Nanobody variants against a Stappiaceae glycosyltransferase

The starting design is a 124-residue nanobody (VHH) modelled with its three CDRs and part of its framework against helices and loops of a Stappiaceae lipopolysaccharide biosynthesis protein, an LPS:glycosyltransferase.

Target sequence: MCQDVVFYDIDYQNISKFRSTMYLKSKSAYSRYFISDFLGEESKCIYLDCDLLVLRDLAELNTAKMHGKTIGSVRDISVRTADPHLFIGERLQLTNPYDYFNSGVLIIDLDRWRKLDARNHLIDLTLERADTFHSQDQDALNVFFDGDTEFLDPVWNTSQYERPDTAENRIIHLIGTVKPWHARYKEKLSDSYHRTEIWDRFYGVLDRTAYAGNRPWDPAGLGVVKETIESKIPKMDMVTGKIRRTLQKFLN

Starting design: EVQLLESGGGEVQPGGSLRLSCAASGFTGEILAMSWYRQAPGKQREWVSTIDSSGTTSYAESVKGRFTISRDNAKNTLYLQMSSLRAEDTAVYYCATRAYTESGRRRPISLLYWGQGTLVTVKP

Predicted complex (target, then binder):
Amino acid sequence: MCQDVVFYDIDYQNISKFRSTMYLKSKSAYSRYFISDFLGEESKCIYLDCDLLVLRDLAELNTAKMHGKTIGSVRDISVRTADPHLFIGERLQLTNPYDYFNSGVLIIDLDRWRKLDARNHLIDLTLERADTFHSQDQDALNVFFDGDTEFLDPVWNTSQYERPDTAENRIIHLIGTVKPWHARYKEKLSDSYHRTEIWDRFYGVLDRTAYAGNRPWDPAGLGVVKETIESKIPKMDMVTGKIRRTLQKFLN
Amino acid sequence: EVQLLESGGGEVQPGGSLRLSCAASGFTGEILAMSWYRQAPGKQREWVSTIDSSGTTSYAESVKGRFTISRDNAKNTLYLQMSSLRAEDTAVYYCATRAYTESGRRRPISLLYWGQGTLVTVKP
């Protein structure tokens, strides 16, 4: 039951020294280092990235056993494939390279986080290891919390690239530079059919909000952005037959 | 000071067995996980096995079923039981420990500590 919404501003000077990477076009992801400053009296929190489709009850996640670990997270898709990318964890010198986690969904024991002075250590690691980190803030979190992570079932952070049989009862992470809210170019619809099925579910959730019917599918007009073309993820006018019939139904 | 002292390396025939030990001392904070890494001549250091603070073990695919990691908490000693040894297992084996350590009273740091290594040679 969510009763309150509180907005916190971060001082840009706290993050201005950090590098952007090809994965991060802005430095806003580093704001998660400051979670304990925003939640000074809370003992626990769940952190969620903004590109998630949450279709499983977070109350269940809140009861997960932490077994004395500071962080709960899901192993990144890179180490869960049939040919795991252990070179990432080896580069970071993780004690177990299979333990590389995705930072998009975190359970945090805030009491331990404060006791460990995690904010300042994460800042220091990010500045000291900038040349070796490829996924900057995610890599810093992995290094600092190496051996101090409780690993959760992948249902709590399922990459859309895993092509789950169903999106239901999961948190779907819409990883990639092209998101359901980006303008798309029509020629790309056939290459992204699997994304369309997950994106239909995203639009179904959106249509239950004050933004029902919003679709960013005019790539030739106002929706065509240089960055979308340069990113080579141009789902610019992605209205499939199913989605188009749905839109016409709601517009009519 | 923190020390990790490996022992038990040596020469062995293919198919033989060795038991490596790593005596850990001087840790003032929470030990989070202990691992074995190895490095063959001219190659990058590679992960072998990990045991975490809960006793959960994991292994690189190349050693699974042949190597067993264990820890004696009373002696603060890490072990690697190696069996069915092959020529490609020839390497210097390193003990590694991840621990939160007190750097002054106000700022624990997560550090990765390495031993000096012990050589294992499997004869061709």

Residues are numbered sequentially along each chain, not by an antibody scheme. The interface centres on the target loop from Gln93 to Asn96. Binder Ser35, Trp47 and Thr50 hydrogen-bond to the backbone of target Thr95, while binder Tyr37, Ser58 and Arg98 bond to its neighbours. Binder Leu32, Arg98, Tyr100 and Ser110 meet a second target stretch, Phe144 to Asp148, and binder Glu30 forms a salt bridge with target Arg112.

The structures, and every judgement of whether a change helps, harms or preserves binding, are computed rather than measured. Each mutant is a change to the binder, made on the best design so far, the incumbent, and compared with it.

Thr50Leu alters a CDR2 residue that bonds to the backbone of target Thr95 and rests against Thr95 and Asn96. The mutant is far less likely to bind, by the model. No reliable arrangement of the complex emerges, perhaps because leucine brings a side chain that cannot hydrogen-bond up against a polar loop.

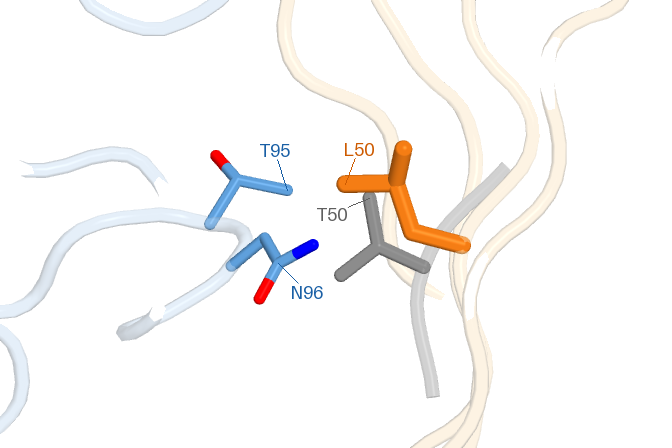
Thr50Leu beside target Thr95 and Asn96, with the old side chain gray, the new one orange and target residues blue. The close-ups each come from a single predicted structure, whose polar contacts are dashed; only those that persist from model to model count as bonds in the text.

Arg107Phe replaces a CDR3 arginine that only grazes target Asp117, His121 and Asp124. The substitution is predicted to boost binding, and this mutant becomes the incumbent. The phenylalanine lies against target Lys115, and binder Trp47 and Trp114 gain contacts with target Leu86 and Gln93 respectively, although binder Ser110 loses its hydrogen bond to the backbone of target Phe144. The arginine formed no salt bridge with the nearby aspartates, so a flat ring that can pack may make better use of the position.

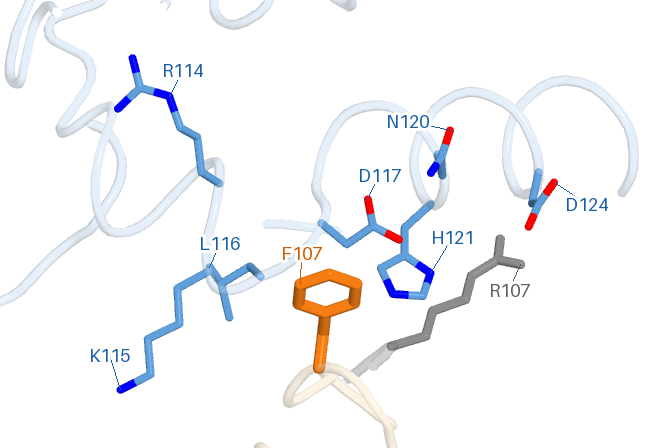
Arg107Phe with target Lys115, Leu116, Asp117, His121 and Asp124.

Leu32Phe, in CDR1, enlarges a side chain that sits against target Gly147. Predicted binding falls sharply, and the mutant cannot be placed on the target with confidence. Contact with a glycine means a close approach to the backbone, which may leave too little room for a rigid ring.

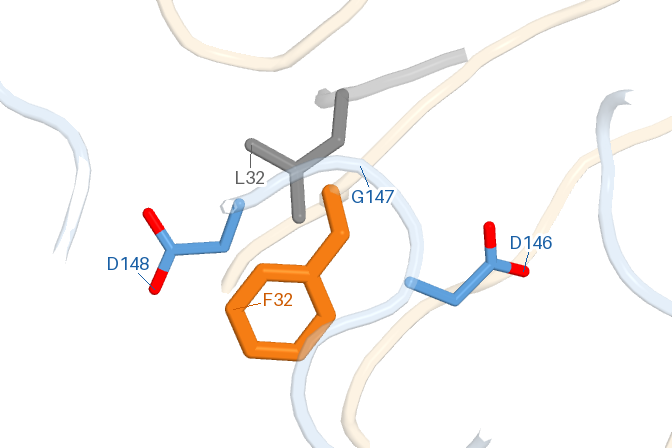
Leu32Phe next to target Asp146, Gly147 and Asp148.

Phe107Tyr adds a hydroxyl to the ring that contacts target Lys115. This is predicted to diminish binding, so phenylalanine stays. The tyrosine meets target Asp117 instead. Binder Glu30, Arg98 and Ser110 gain contacts, but Trp47 parts from target Leu86 and Glu90, and binder Trp114 from target Gln93. The hydroxyl may shift the binder enough to cost it this framework packing.

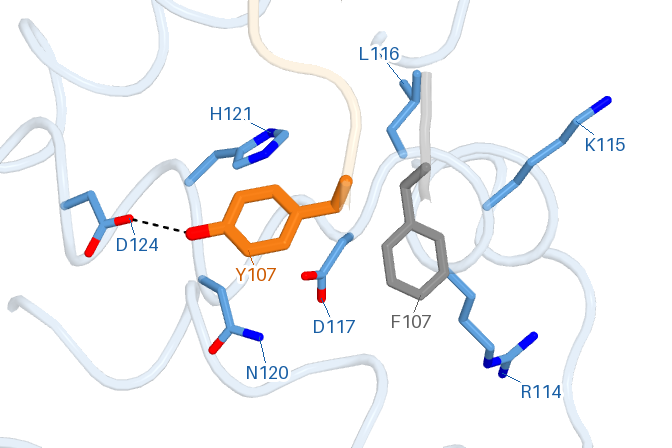
Phe107Tyr among target Lys115, Leu116, Asp117 and His121.

Ser110Arg puts a long, charged side chain at a CDR3 position that, in the incumbent, only brushes target Phe144 and Asp146. By the model, the mutant is much less likely to bind. It has no dependable pose, and a plausible reading is that arginine is too large here to profit from the neighbouring aspartate.

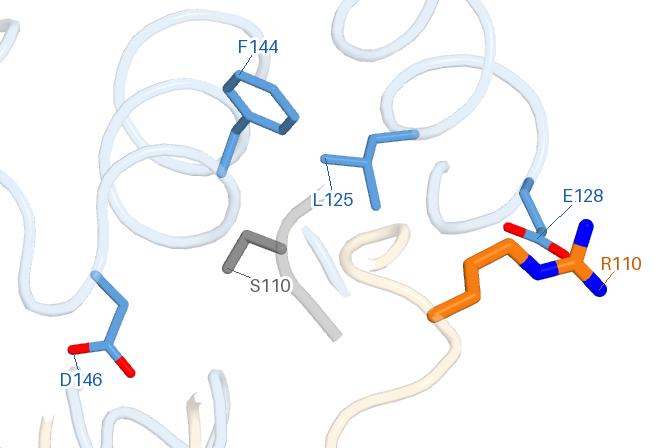
Ser110Arg, overlaid on the incumbent's pose, with target Leu125, Glu128, Phe144 and Asp146.

Ser58Gln lengthens the CDR2 residue that hydrogen-bonds to target Asn96. The change is predicted to diminish binding greatly, leaving the binder's placement uncertain. Glutamine can also form hydrogen bonds, but its amide probably reaches past the spot that the serine hydroxyl occupies.

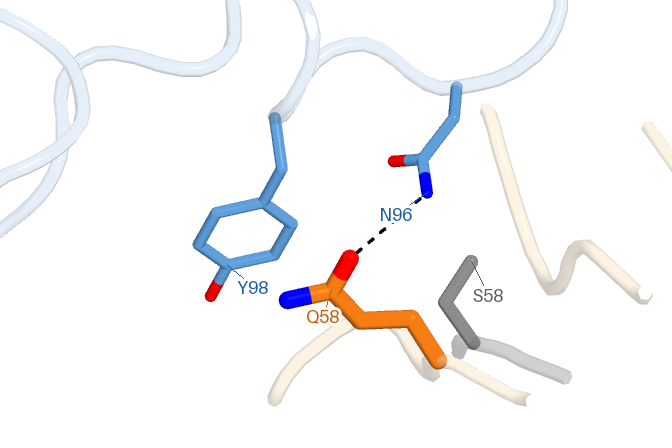
Ser58Gln near target Asn96 and Tyr98.

Ser110Ile tries a branched hydrocarbon in place of the serine that lightly touches target Phe144 and Asp146. Binding becomes far less likely in the model, which finds no convincing complex. Since a charged and a nonpolar replacement fare alike, the likely cause is something they share: greater bulk, or the loss of the hydroxyl.

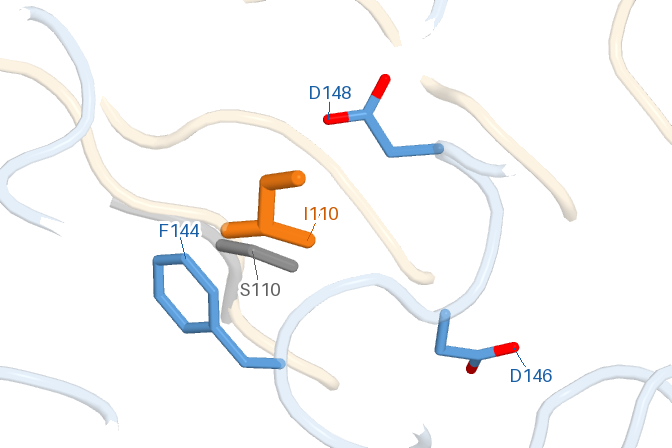
Ser110Ile, overlaid on the incumbent's pose, with target Phe144, Asp146 and Asp148.

Thr50His exchanges the threonine that bonds to the backbone of target Thr95 and leans on Asn96. The mutant is more likely to bind, by the model, and takes over as incumbent, carrying Arg107Phe/Thr50His. The histidine both hydrogen-bonds to and packs against target Thr95 and Asn96. Binder Glu30 regains its salt bridge with target Arg112, binder Leu32 reaches target Asp148, and binder Ser53 bonds to target Lys69. In exchange, binder Trp47 loses target Leu86 and Glu90, and binder Arg98 loses target Thr95. The contrast with leucine suggests that position 50 accepts a larger side chain if it can satisfy the loop's polar groups.

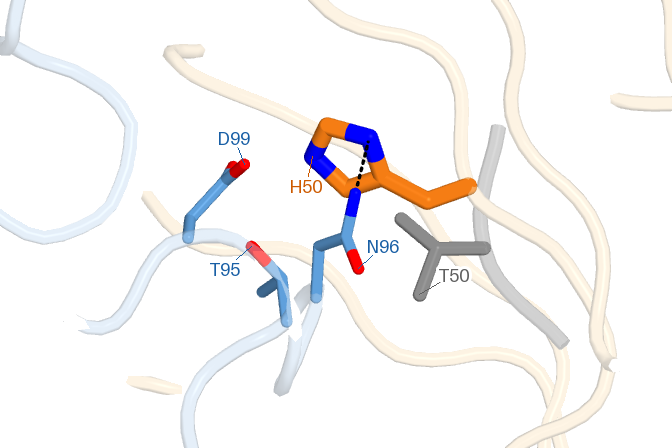
Thr50His with target Thr95, Asn96 and Asp99.

Phe107Met substitutes a flexible chain for the ring, which now rests on target Leu116 and Asp117. Predicted binding declines, and the incumbent stands. Methionine keeps the Asp117 contact but not the one with Leu116, while binder Tyr100 gains contact with target Phe144. The narrower side chain probably covers this surface less well.

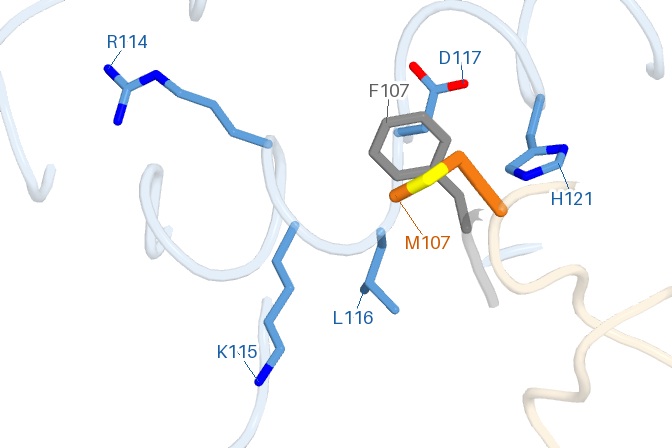
Phe107Met alongside target Lys115, Leu116, Asp117 and His121.

Tyr100Thr shortens a CDR3 residue that lies against target Leu116 and Asp148 and hydrogen-bonds to the latter. A large loss of binding is predicted, with no trustworthy pose. Threonine keeps a hydroxyl, but it presumably can neither reach the aspartate nor fill the space left by the ring.

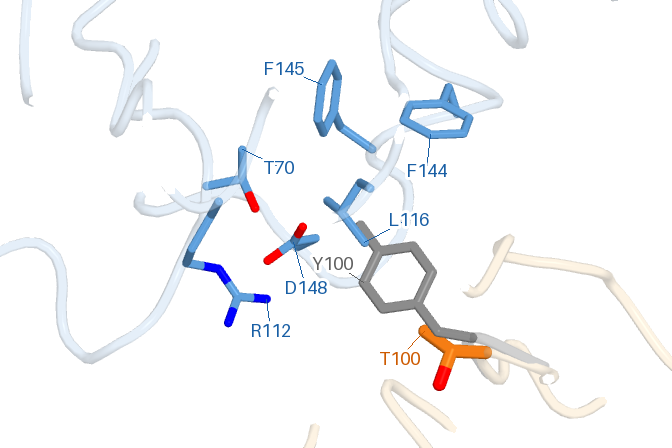
Tyr100Thr amid target Arg112, Leu116, Phe144, Phe145 and Asp148.

Ser58Thr adds a methyl group to the serine bonded to target Asn96. Predicted binding is essentially unchanged, and the incumbent keeps its serine. Threonine preserves the bond, though binder Arg98 loses its own to the backbone of target Gln93. Taken with the glutamine mutant, this suggests that position 58 suits a hydroxyl held close to the backbone.

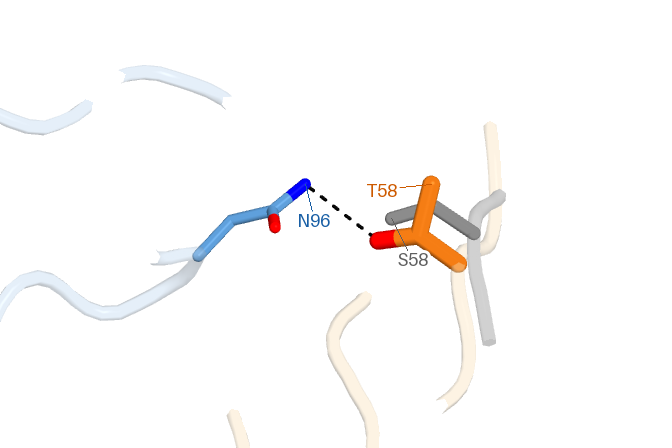
Ser58Thr and target Asn96.

Ala33Leu changes the CDR1 alanine whose methyl group touches target Thr95. The model makes this mutant much less likely to bind and gives it no settled position. Several binder residues converge on that threonine, so a leucine could push the loop away from its hydrogen-bonding partners.

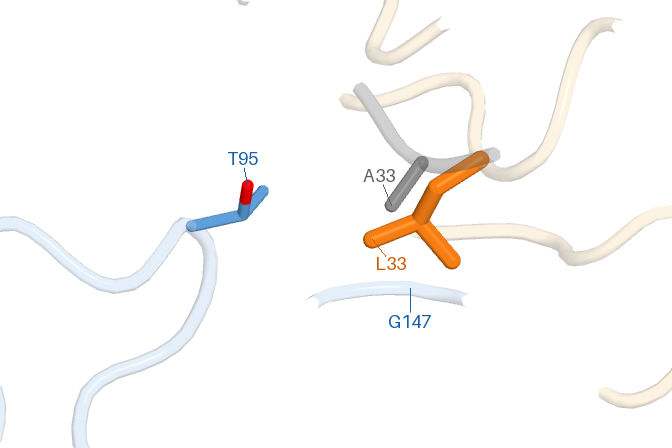
Ala33Leu with target Thr95 and Gly147.

Pro108Leu replaces a CDR3 proline seated against target Leu116. The substitution is predicted to diminish binding and is not carried forward. The leucine only skims target Leu116 and His121, and the bond between binder Ser53 and target Lys69 disappears. Proline may serve both as a compact packing surface and as a restraint on the shape of CDR3.

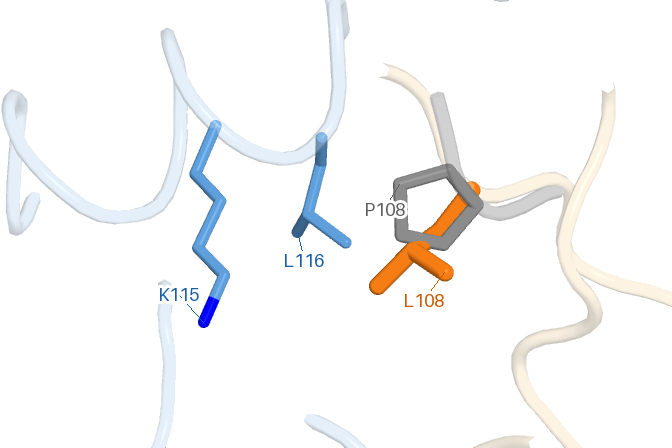
Pro108Leu beside target Lys115 and Leu116.

Phe107Leu puts a branched aliphatic side chain where the ring meets target Leu116 and Asp117. The mutant is less likely to bind than the incumbent, by the model. As with methionine, only the Asp117 contact remains, and binder Tyr100 picks up target Phe144. Hydrophobicity alone seems insufficient here, and the tyrosine result suggests that the ring is also best left nonpolar.

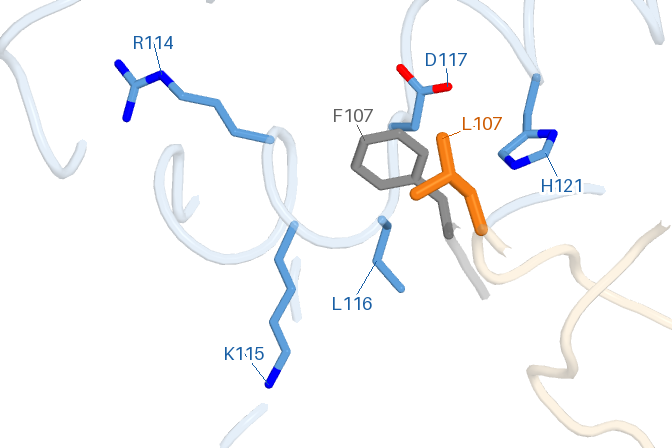
Phe107Leu near target Lys115, Leu116, Asp117 and His121.

The best design of the series is Thr50His/Arg107Phe. By the model it is far more likely to bind than the starting design, although confidence in its predicted interface is only moderate.

Final design: EVQLLESGGGEVQPGGSLRLSCAASGFTGEILAMSWYRQAPGKQREWVSHIDSSGTTSYAESVKGRFTISRDNAKNTLYLQMSSLRAEDTAVYYCATRAYTESGRRFPISLLYWGQGTLVTVKP

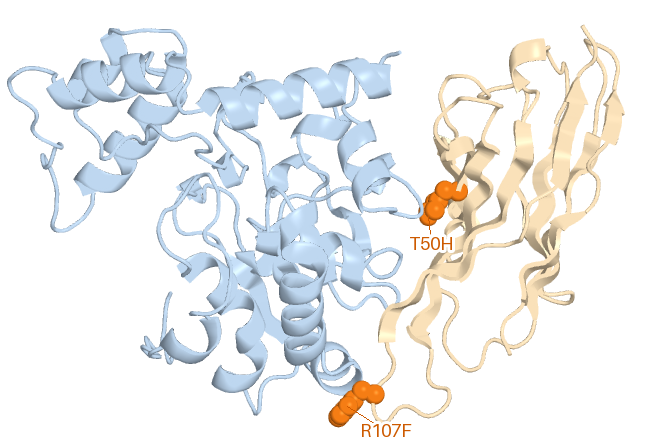
The whole final complex, with the target pale blue, the binder pale orange and the Thr50His/Arg107Phe side chains as orange spheres.

The predictions favor a binder that meets the target's Gln93 to Asn96 loop with closely fitted hydrogen-bonding groups. Binder Ser35, Tyr37, Trp47 and Arg98 bond to its backbone, with Arg98 also forming a salt bridge to target Asp146, though none of these was varied. Around them, the preferred residues are histidine at 50, serine or threonine at 58, and a small alanine at 33. Toward target Leu116 and Asp117, the predictions favor rings in CDR3: phenylalanine at 107, proline at 108, and tyrosine at 100, which also bonds to target Asp148.

The substitutions to avoid most, on these predictions, are leucine at 50, glutamine at 58, threonine at 100, and added bulk at binder Leu32, Ala33 or Ser110. Tyrosine, methionine or leucine at 107, and leucine at 108, carry a smaller predicted cost. Sparse contact is an unreliable guide to spare room, since position 107 gains from a ring in the model while position 110 does best with its small serine.